# A nanobody against a CsbD family protein

The starting design is a 126-residue nanobody that sets all three CDR loops against the helices and connecting loops of a CsbD family protein from Hyphomicrobiales. All structures and binding changes here come from a computational model, not from measurement.

Target: MDWNRVEGNWKQIKGKVKEQWGRLTDDDLDVIAGKRDQLEGKIQDRYGLEKDRVRTEIDEWYKRQGW

Starting binder: QVQLVESGGGLVQAGGSLRLSCAVSGRTSLVRFMGWFRQAPGKEREFVAGILWVIDETYVADSAKGRFTISRDNAKNSVYLQMDSLKPEDTALYYCAASRHFLDASQLKPSRFHYWGQGTQVTVSS

The predicted pose of the binder on its target:
Amino acid sequence: MDWNRVEGNWKQIKGKVKEQWGRLTDDDLDVIAGKRDQLEGKIQDRYGLEKDRVRTEIDEWYKRQGW
Amino acid sequence: QVQLVESGGGLVQAGGSLRLSCAVSGRTSLVRFMGWFRQAPGKEREFVAGILWVIDETYVADSAKGRFTISRDNAKNSVYLQMDSLKPEDTALYYCAASRHFLDASQLKPSRFHYWGQGTQVTVSS
Repeated sequence: MDWNRVEGNWKQIKGKVKEQWGRLTDDDLDVIAGKRDQLEGKIQDRYGLEKDRVRTEIDEWYKRQGW
Repeated sequence: QVQLVESGGGLVQAGGSLRLSCAVSGRTSLVRFMGWFRQAPGKEREFVAGILWVIDETYVADSAKGRFTISRDNAKNSVYLQMDSLKPEDTALYYCAASRHFLDASQLKPSRFHYWGQGTQVTVSS
């Protein structure tokens, strides 16, 4: 996993993030700014998921992107 | 990749009940949101009820609130629609649908669902 790709391309990628996690607001996406720990925190906040589950969801989503 | 098979449709009198089932098979780990849609003759396909798979959170269309209940059985990879107090207006072809996304209430339209069943007919006579 190369999260630097996500961070470096956040303007292009944030739409795919909101597509995957529909409860994330535009303000949430601005706070996240491509940082993995911020994305984890926002998903956890919006869905009430445990941290380990959120990390798994992000890993699986990243794999499906084919990057 | 994901196959959906509906069952439980049929003919029922107004005021009666039916329980629809949707069996999910294939790459079931892709599924994040399950929903039921319906389509009456001459009308567009409309959302009826749905469930966020992971957190067991449900959504029910206004036309079905208080009458329809969606539930899931993770062990069987199945989703159920309990339909009570049925009305002739509920007559439609009912479709099970699945999305790979954690859909929100504003995103519950057919274009957001990736996998569809063949549909099961529900007919409610007066």

Numbering is sequential along each chain and follows no antibody scheme. In CDR1, Arg32 forms salt bridges with target Glu57 and Glu60. In CDR2, Leu52, Val54 and Ile55 rest on target Tyr47, Arg53 and Leu49 respectively, while the binder's own Glu57 pairs with target Arg23. CDR3 runs along target Glu19 to Gly22, laying Phe102 against target Trp21 and Tyr47.

Each variant is made from the baseline, the best design so far, and compared with it.

## Contacts across the three loops

Problem: Would R100K with Q107R help or hurt the interaction with the target?

Solution: Hurt, and badly, in the prediction. Lys100 keeps the backbone hydrogen bond to target Gln20. Gln107 only grazes the target, whereas Arg107 bonds to the backbone of target Lys18 but brings two positive charges together. Repulsion may contribute, though neither replacement is tested alone.

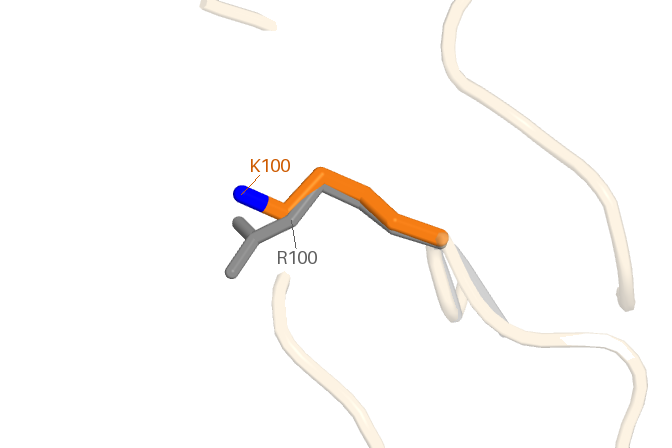
R100K, with no target residue near enough to draw; close-ups show old side chains in gray, new ones in orange and target residues in blue. In every panel, a dashed line is a polar contact in that particular model; the text goes by what most predictions agree on, which may be fewer bonds.

Problem: Does R32H disrupt the binder's association with the target?

Solution: Yes, predicted association is severely disrupted. Salt bridges to target Glu57 and Glu60 give way to a hydrogen bond with Glu57, and binder His101 loses its bond to target Glu19. Shorter and mostly neutral, histidine probably cannot satisfy the acidic pair.

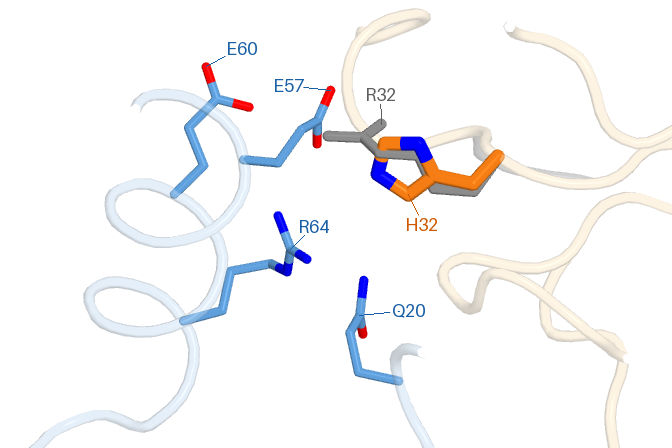
R32H beside target Gln20, Glu57, Glu60 and Arg64.

Problem: Should V54Q go into the affinity-maturation round?

Solution: Yes; it is predicted to boost binding, and it joins the baseline. Val54 leans on target Arg53, while Gln54 only brushes target Arg53 and Glu57. The contacts do not explain the gain.

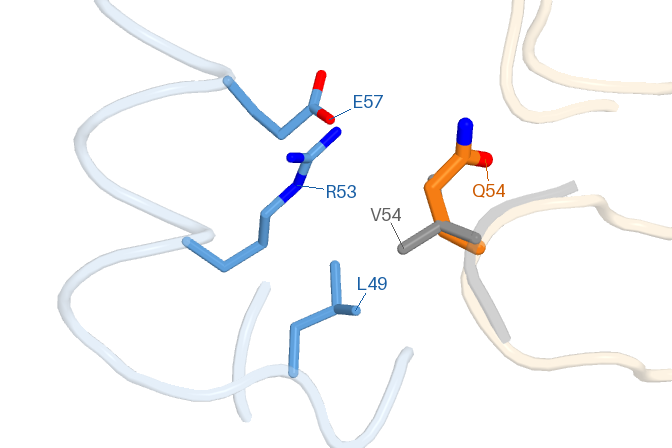
V54Q near target Leu49, Arg53 and Glu57.

## The aromatic patch and the acidic pair

Problem: How should the variant with F102S and D104N rank against the baseline?

Solution: Far below it in predicted binding. Ser102 keeps the backbone hydrogen bonds and still meets target Trp21 and Tyr47, but loses contact with target Glu57. New hydrogen bonds, from Asn104 to target Gly22 and Gln54 to target Glu57, do not compensate. Loss of the ring's broad nonpolar surface is a plausible cause, though not an isolated one.

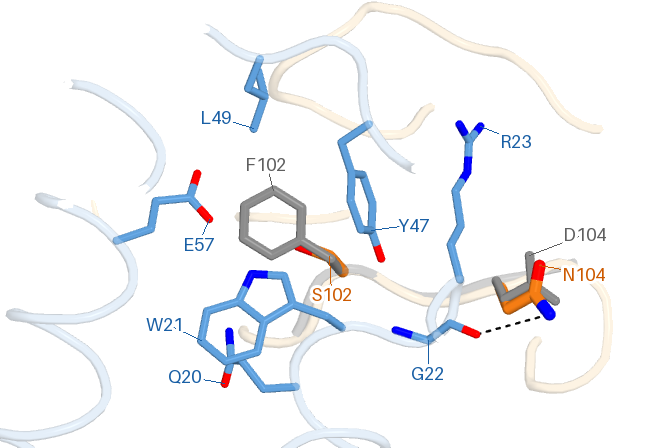
F102S and D104N with target Trp21, Gly22, Tyr47 and Glu57.

Problem: Would F102R be considered an affinity-maturing change?

Solution: No, it sharply erodes computed affinity. The model cannot place this variant reliably, so its contacts are unknown. A flexible, charged side chain is probably a poor substitute for a ring lying against target Trp21 and Tyr47.

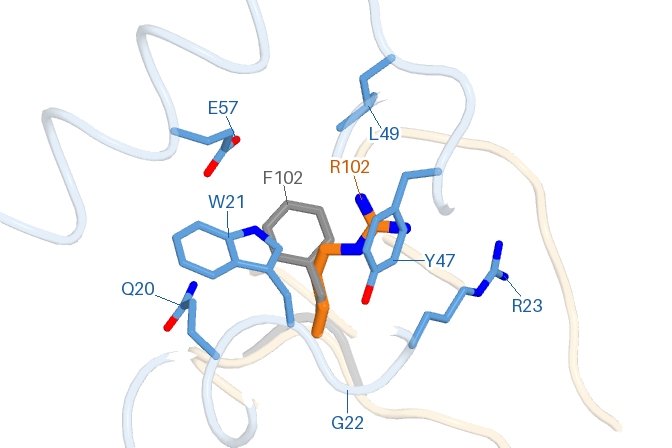
F102R laid onto the baseline pose, by target Trp21, Tyr47 and Glu57.

Problem: Could R32F give the binder a tighter hold on the target?

Solution: No, a much looser hold is expected, and no dependable binding geometry emerges. Phenylalanine cannot reproduce arginine's salt bridges to target Glu57 and Glu60, which suggests that bulk does not replace charge here.

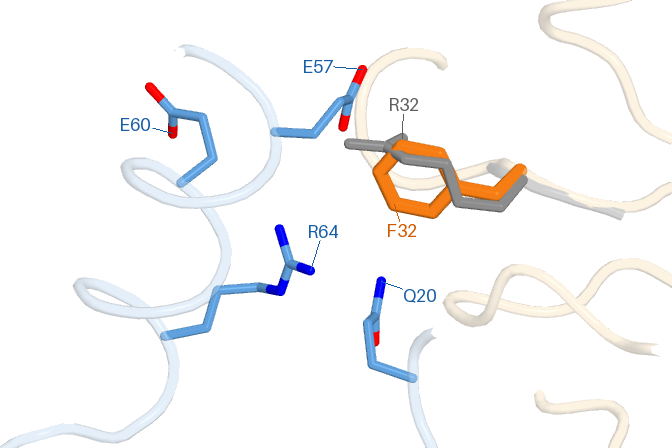
R32F with target Gln20, Glu57, Glu60 and Arg64.

Problem: Would R32K, E57P and D104H together help or hurt the interaction?

Solution: They are predicted to hurt greatly, leaving the binder's placement uncertain. Proline removes the charge that pairs with target Arg23 and may distort CDR2, while His104 puts a ring where aspartate meets target Gly22. Lys32 conserves its position's charge. The individual effects cannot be separated here.

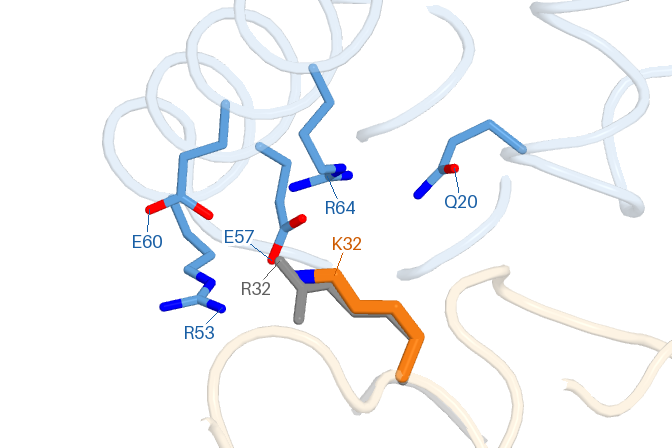
R32K laid onto the baseline pose, near target Arg53, Glu57, Glu60 and Arg64.

Problem: Does R32K with H101S disrupt association?

Solution: No, modelled association is promoted, and both replacements are carried forward. Lys32 keeps the salt bridges to target Glu57 and Glu60 without arginine's close approach to target Arg53 and Arg64. Ser101 trades histidine's contacts with target Glu19 for a hydrogen bond to Gln20, and binder Arg100 gains packing and a backbone bond with target Arg64. Reduced repulsion at position 32, a better-seated CDR3 or both may be responsible.

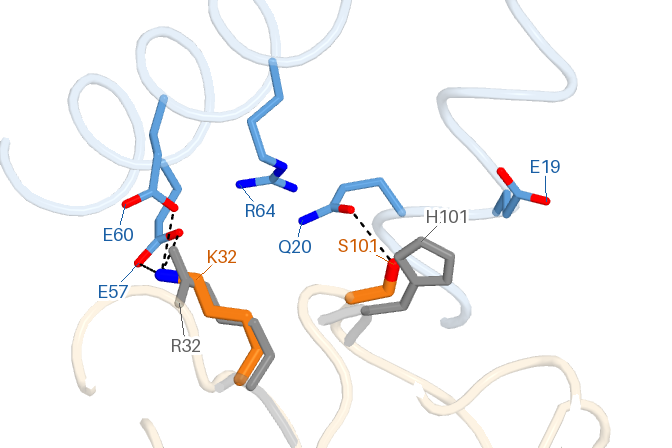
R32K and H101S with target Glu19, Gln20, Glu57, Glu60 and Arg64.

Problem: Should S29A with F102W go into the affinity-maturation round?

Solution: Optional; predicted binding is about the same, and the baseline stays. Position 29 skims target Glu60 either way. Trp102 retains phenylalanine's contacts, reaches target Leu49 and hydrogen-bonds to target Glu57. However, binder Ile55 leaves Leu49 and Arg100 loses its backbone bond to target Arg64, so gains and losses may cancel.

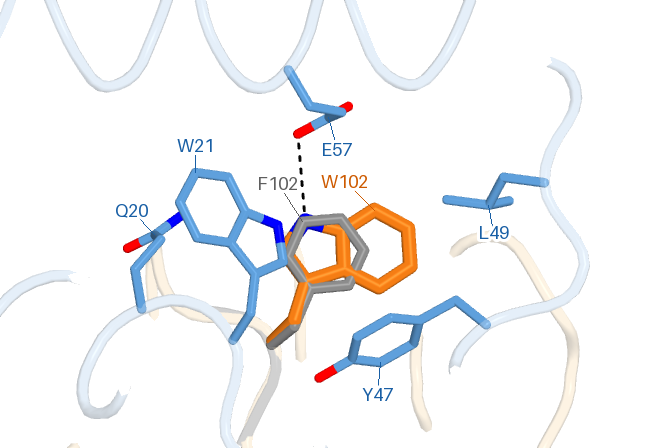
F102W among target Gln20, Trp21, Tyr47, Leu49 and Glu57.

## The flanks of the aromatic patch

Problem: Where should the variant with I55L and D104E rank?

Solution: Far below the baseline in computed binding. Ile55 lies against target Tyr47 and Leu49, but Leu55 ends up faintly touching target Lys16. Position 104 moves from target Gly22 to a salt bridge with target Arg5. Such different partners suggest that the whole binder has shifted, so the new bridge is no simple addition.

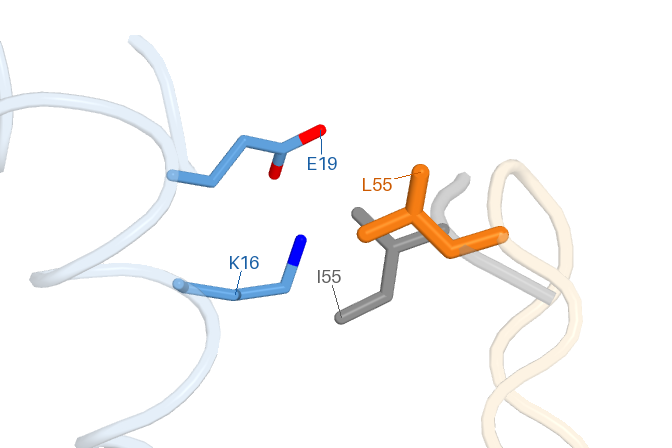
I55L near target Lys16 and Glu19, with the baseline binder laid onto the new pose.

Problem: Would K32Y with Q107R count as affinity-maturing?

Solution: No, predicted affinity falls steeply, and the model settles on no trustworthy arrangement. Tyrosine lacks the charge that pairs with target Glu57 and Glu60. Arg107, replacing a lightly engaged glutamine near target Lys18, may add a penalty of its own.

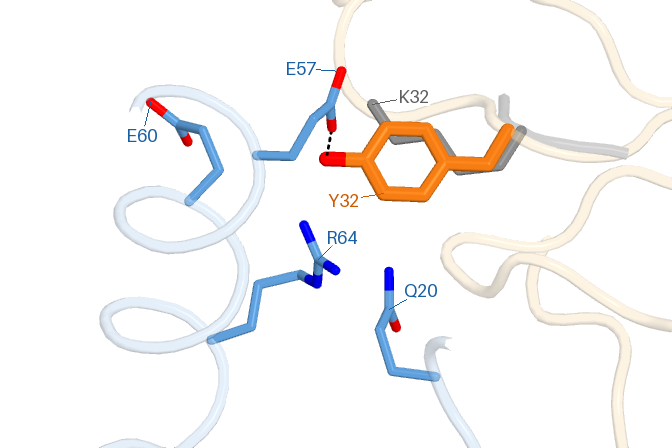
K32Y beside target Gln20, Glu57, Glu60 and Arg64.

Problem: Could R100E tighten the binder's hold?

Solution: No, the modelled hold stays similar, and the baseline is unchanged. Glu100 turns a like-charge encounter with target Arg64 into a salt bridge and keeps the backbone bonds to target Gln20 and Arg64. It also loses the packing against Arg64, which may offset the better charge match.

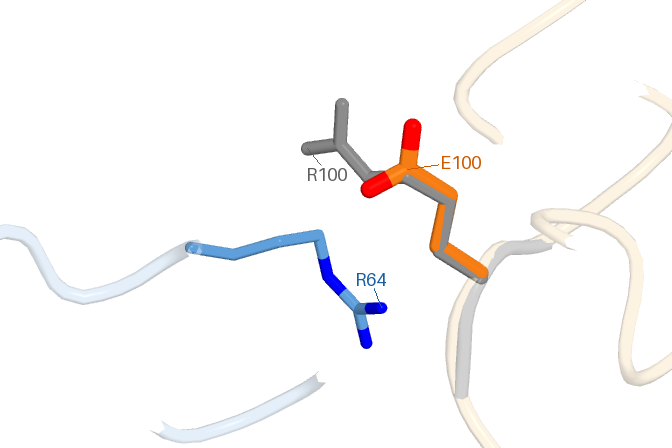
R100E next to target Arg64.

Problem: Would S29K with Q107I help or hurt?

Solution: Hurt, according to the prediction. Lys29, like serine, only grazes target Glu60 and forms no salt bridge. Ile107 gives up glutamine's light contacts with target Lys18, Glu19 and Gly22. These small differences do not clearly explain the loss.

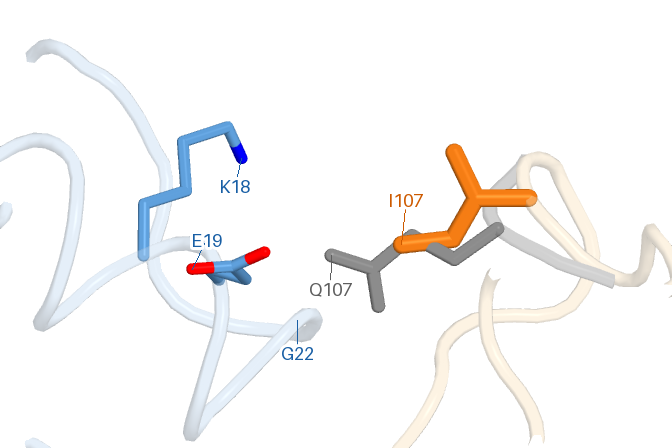
Q107I with target Lys18, Glu19 and Gly22.

## Around target Gln20 and the neighboring helices

Problem: Does F102N with R112H disrupt association?

Solution: Yes, the model predicts a large disruption. Asn102 keeps the backbone bonds and touches target Trp21 and Tyr47, but no longer target Glu57. His112 loses arginine's bond to the backbone of target Glu19. Binder Gln107 picks up such a bond and Gln54 meets target Leu49, without rescuing the variant. The missing ring is again a suspect, alongside the change at 112.

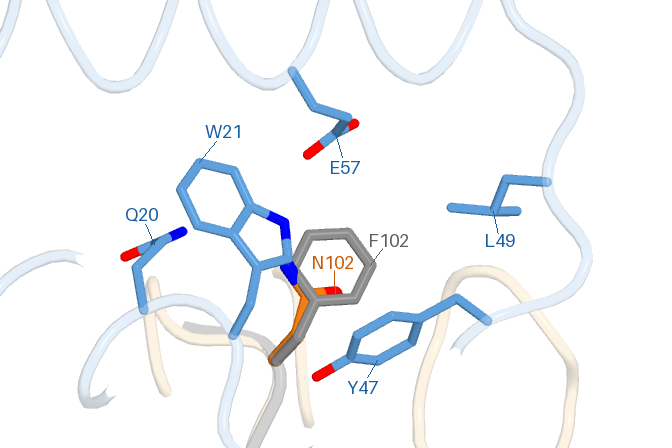
F102N among target Gln20, Trp21, Tyr47, Leu49 and Glu57.

Problem: Does S101K belong in the affinity-maturation round?

Solution: No; it is expected to undermine binding severely. Lys101 gains a salt bridge to target Glu19 but loses serine's hydrogen bond to target Gln20, and binder Arg100 stops resting on target Arg64. A short polar side chain seems to seat this loop better than a long charged one.

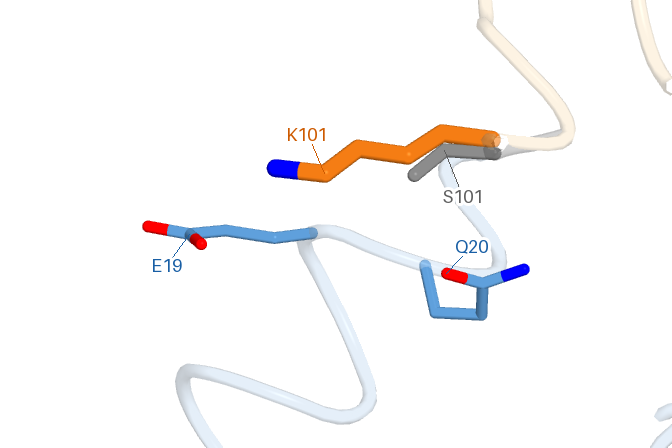
S101K beside target Glu19 and Gln20.

Problem: How should K32V rank against the baseline?

Solution: Far below it in predicted binding. Val32 hardly reaches target Glu57, and the salt bridges disappear. Binder Phe102 gains contact with target Leu49, while Arg100 loses its backbone bond to target Arg64. Position 32 appears to need both length and positive charge.

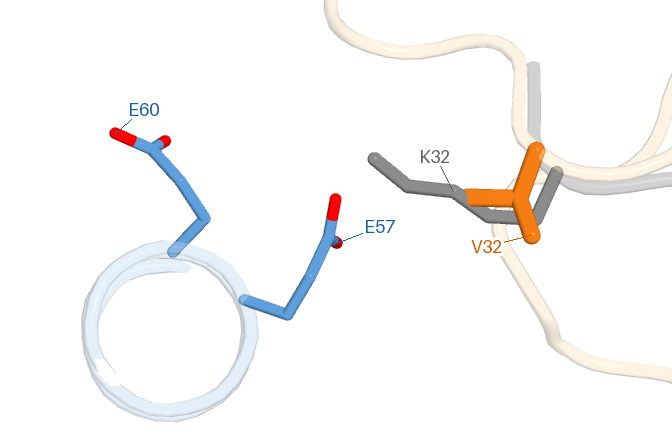
K32V facing target Glu57 and Glu60.

Problem: Would M34V, Q54A and R100E together be considered affinity-maturing?

Solution: Yes, computed affinity improves, and all three enter the baseline. Ala54 exchanges the hydrogen bond that Gln54 by now makes to target Arg53 for nonpolar contact with target Leu49. Glu100 forms a salt bridge with target Arg64, this time keeping the packing too. Position 34 has no lasting target contact before or after. Since R100E alone makes little difference, the gain probably involves at least one of the other replacements.

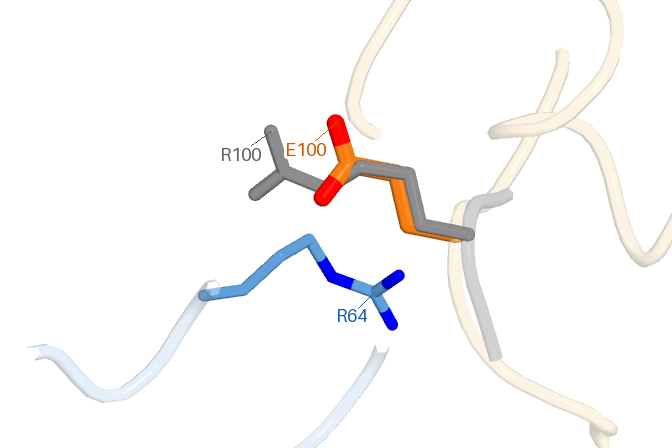
R100E with target Arg64.

Problem: Could E57S, F102L and D104N give a tighter hold?

Solution: No, the predicted hold is far looser, with no reliable placement to inspect. Ser57 lacks the charge that pairs with target Arg23, Leu102 lacks the ring that meets target Trp21 and Tyr47, and Asn104 removes a charge beside target Gly22. Any of these could contribute.

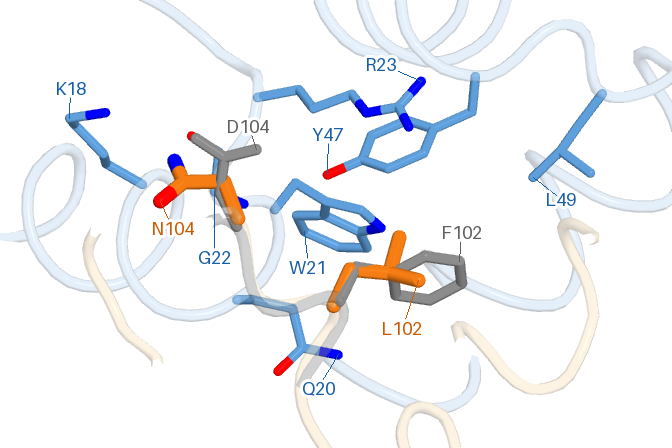
F102L and D104N laid onto the baseline pose, near target Trp21, Gly22, Arg23 and Tyr47.

## The whole interface

The best design overall carries R32K, M34V, V54A, R100E and H101S. Its predicted binding is far better than that of the starting design, and its interface is modelled with confidence.

Final binder: QVQLVESGGGLVQAGGSLRLSCAVSGRTSLVKFVGWFRQAPGKEREFVAGILWAIDETYVADSAKGRFTISRDNAKNSVYLQMDSLKPEDTALYYCAASESFLDASQLKPSRFHYWGQGTQVTVSS

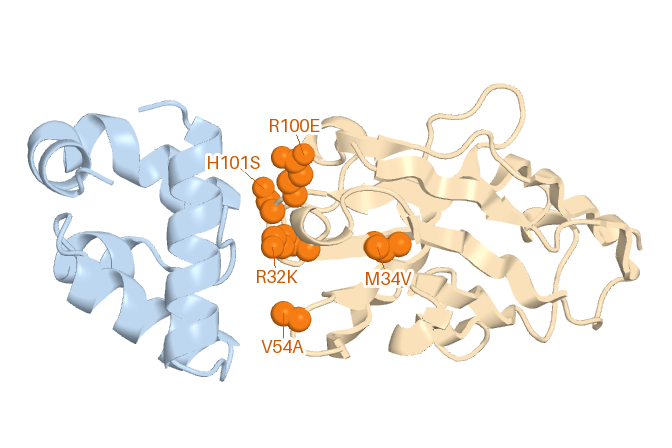
The final complex, with the target in pale blue, the binder in pale orange and side chains that differ from the start as orange spheres.

The predictions favor two main anchors on the binder. One is a long, positive side chain at 32, lysine in the best design, paired with target Glu57 and Glu60. The other is an aromatic ring at 102 against target Trp21 and Tyr47, with its backbone bonded to target Gln20 and Gly22. Phenylalanine serves there, and tryptophan appears tolerated.

Around these anchors, the favored combination has a small polar Ser101 at target Gln20, an acidic Glu100 at target Arg64, and nonpolar Leu52, Ala54 and Ile55 over target Tyr47 and Leu49. It also retains binder Glu57, Asp104 and Arg112, facing target Arg23, Gly22 and Glu19 respectively, although their separate contributions are untested.

The predictions disfavor neutral residues at 32, nonaromatic residues at 102 and lysine at 101, and they give no support for replacing Gln107. They also argue against adding a salt bridge or hydrogen bond at the cost of the contacts that seat the loops.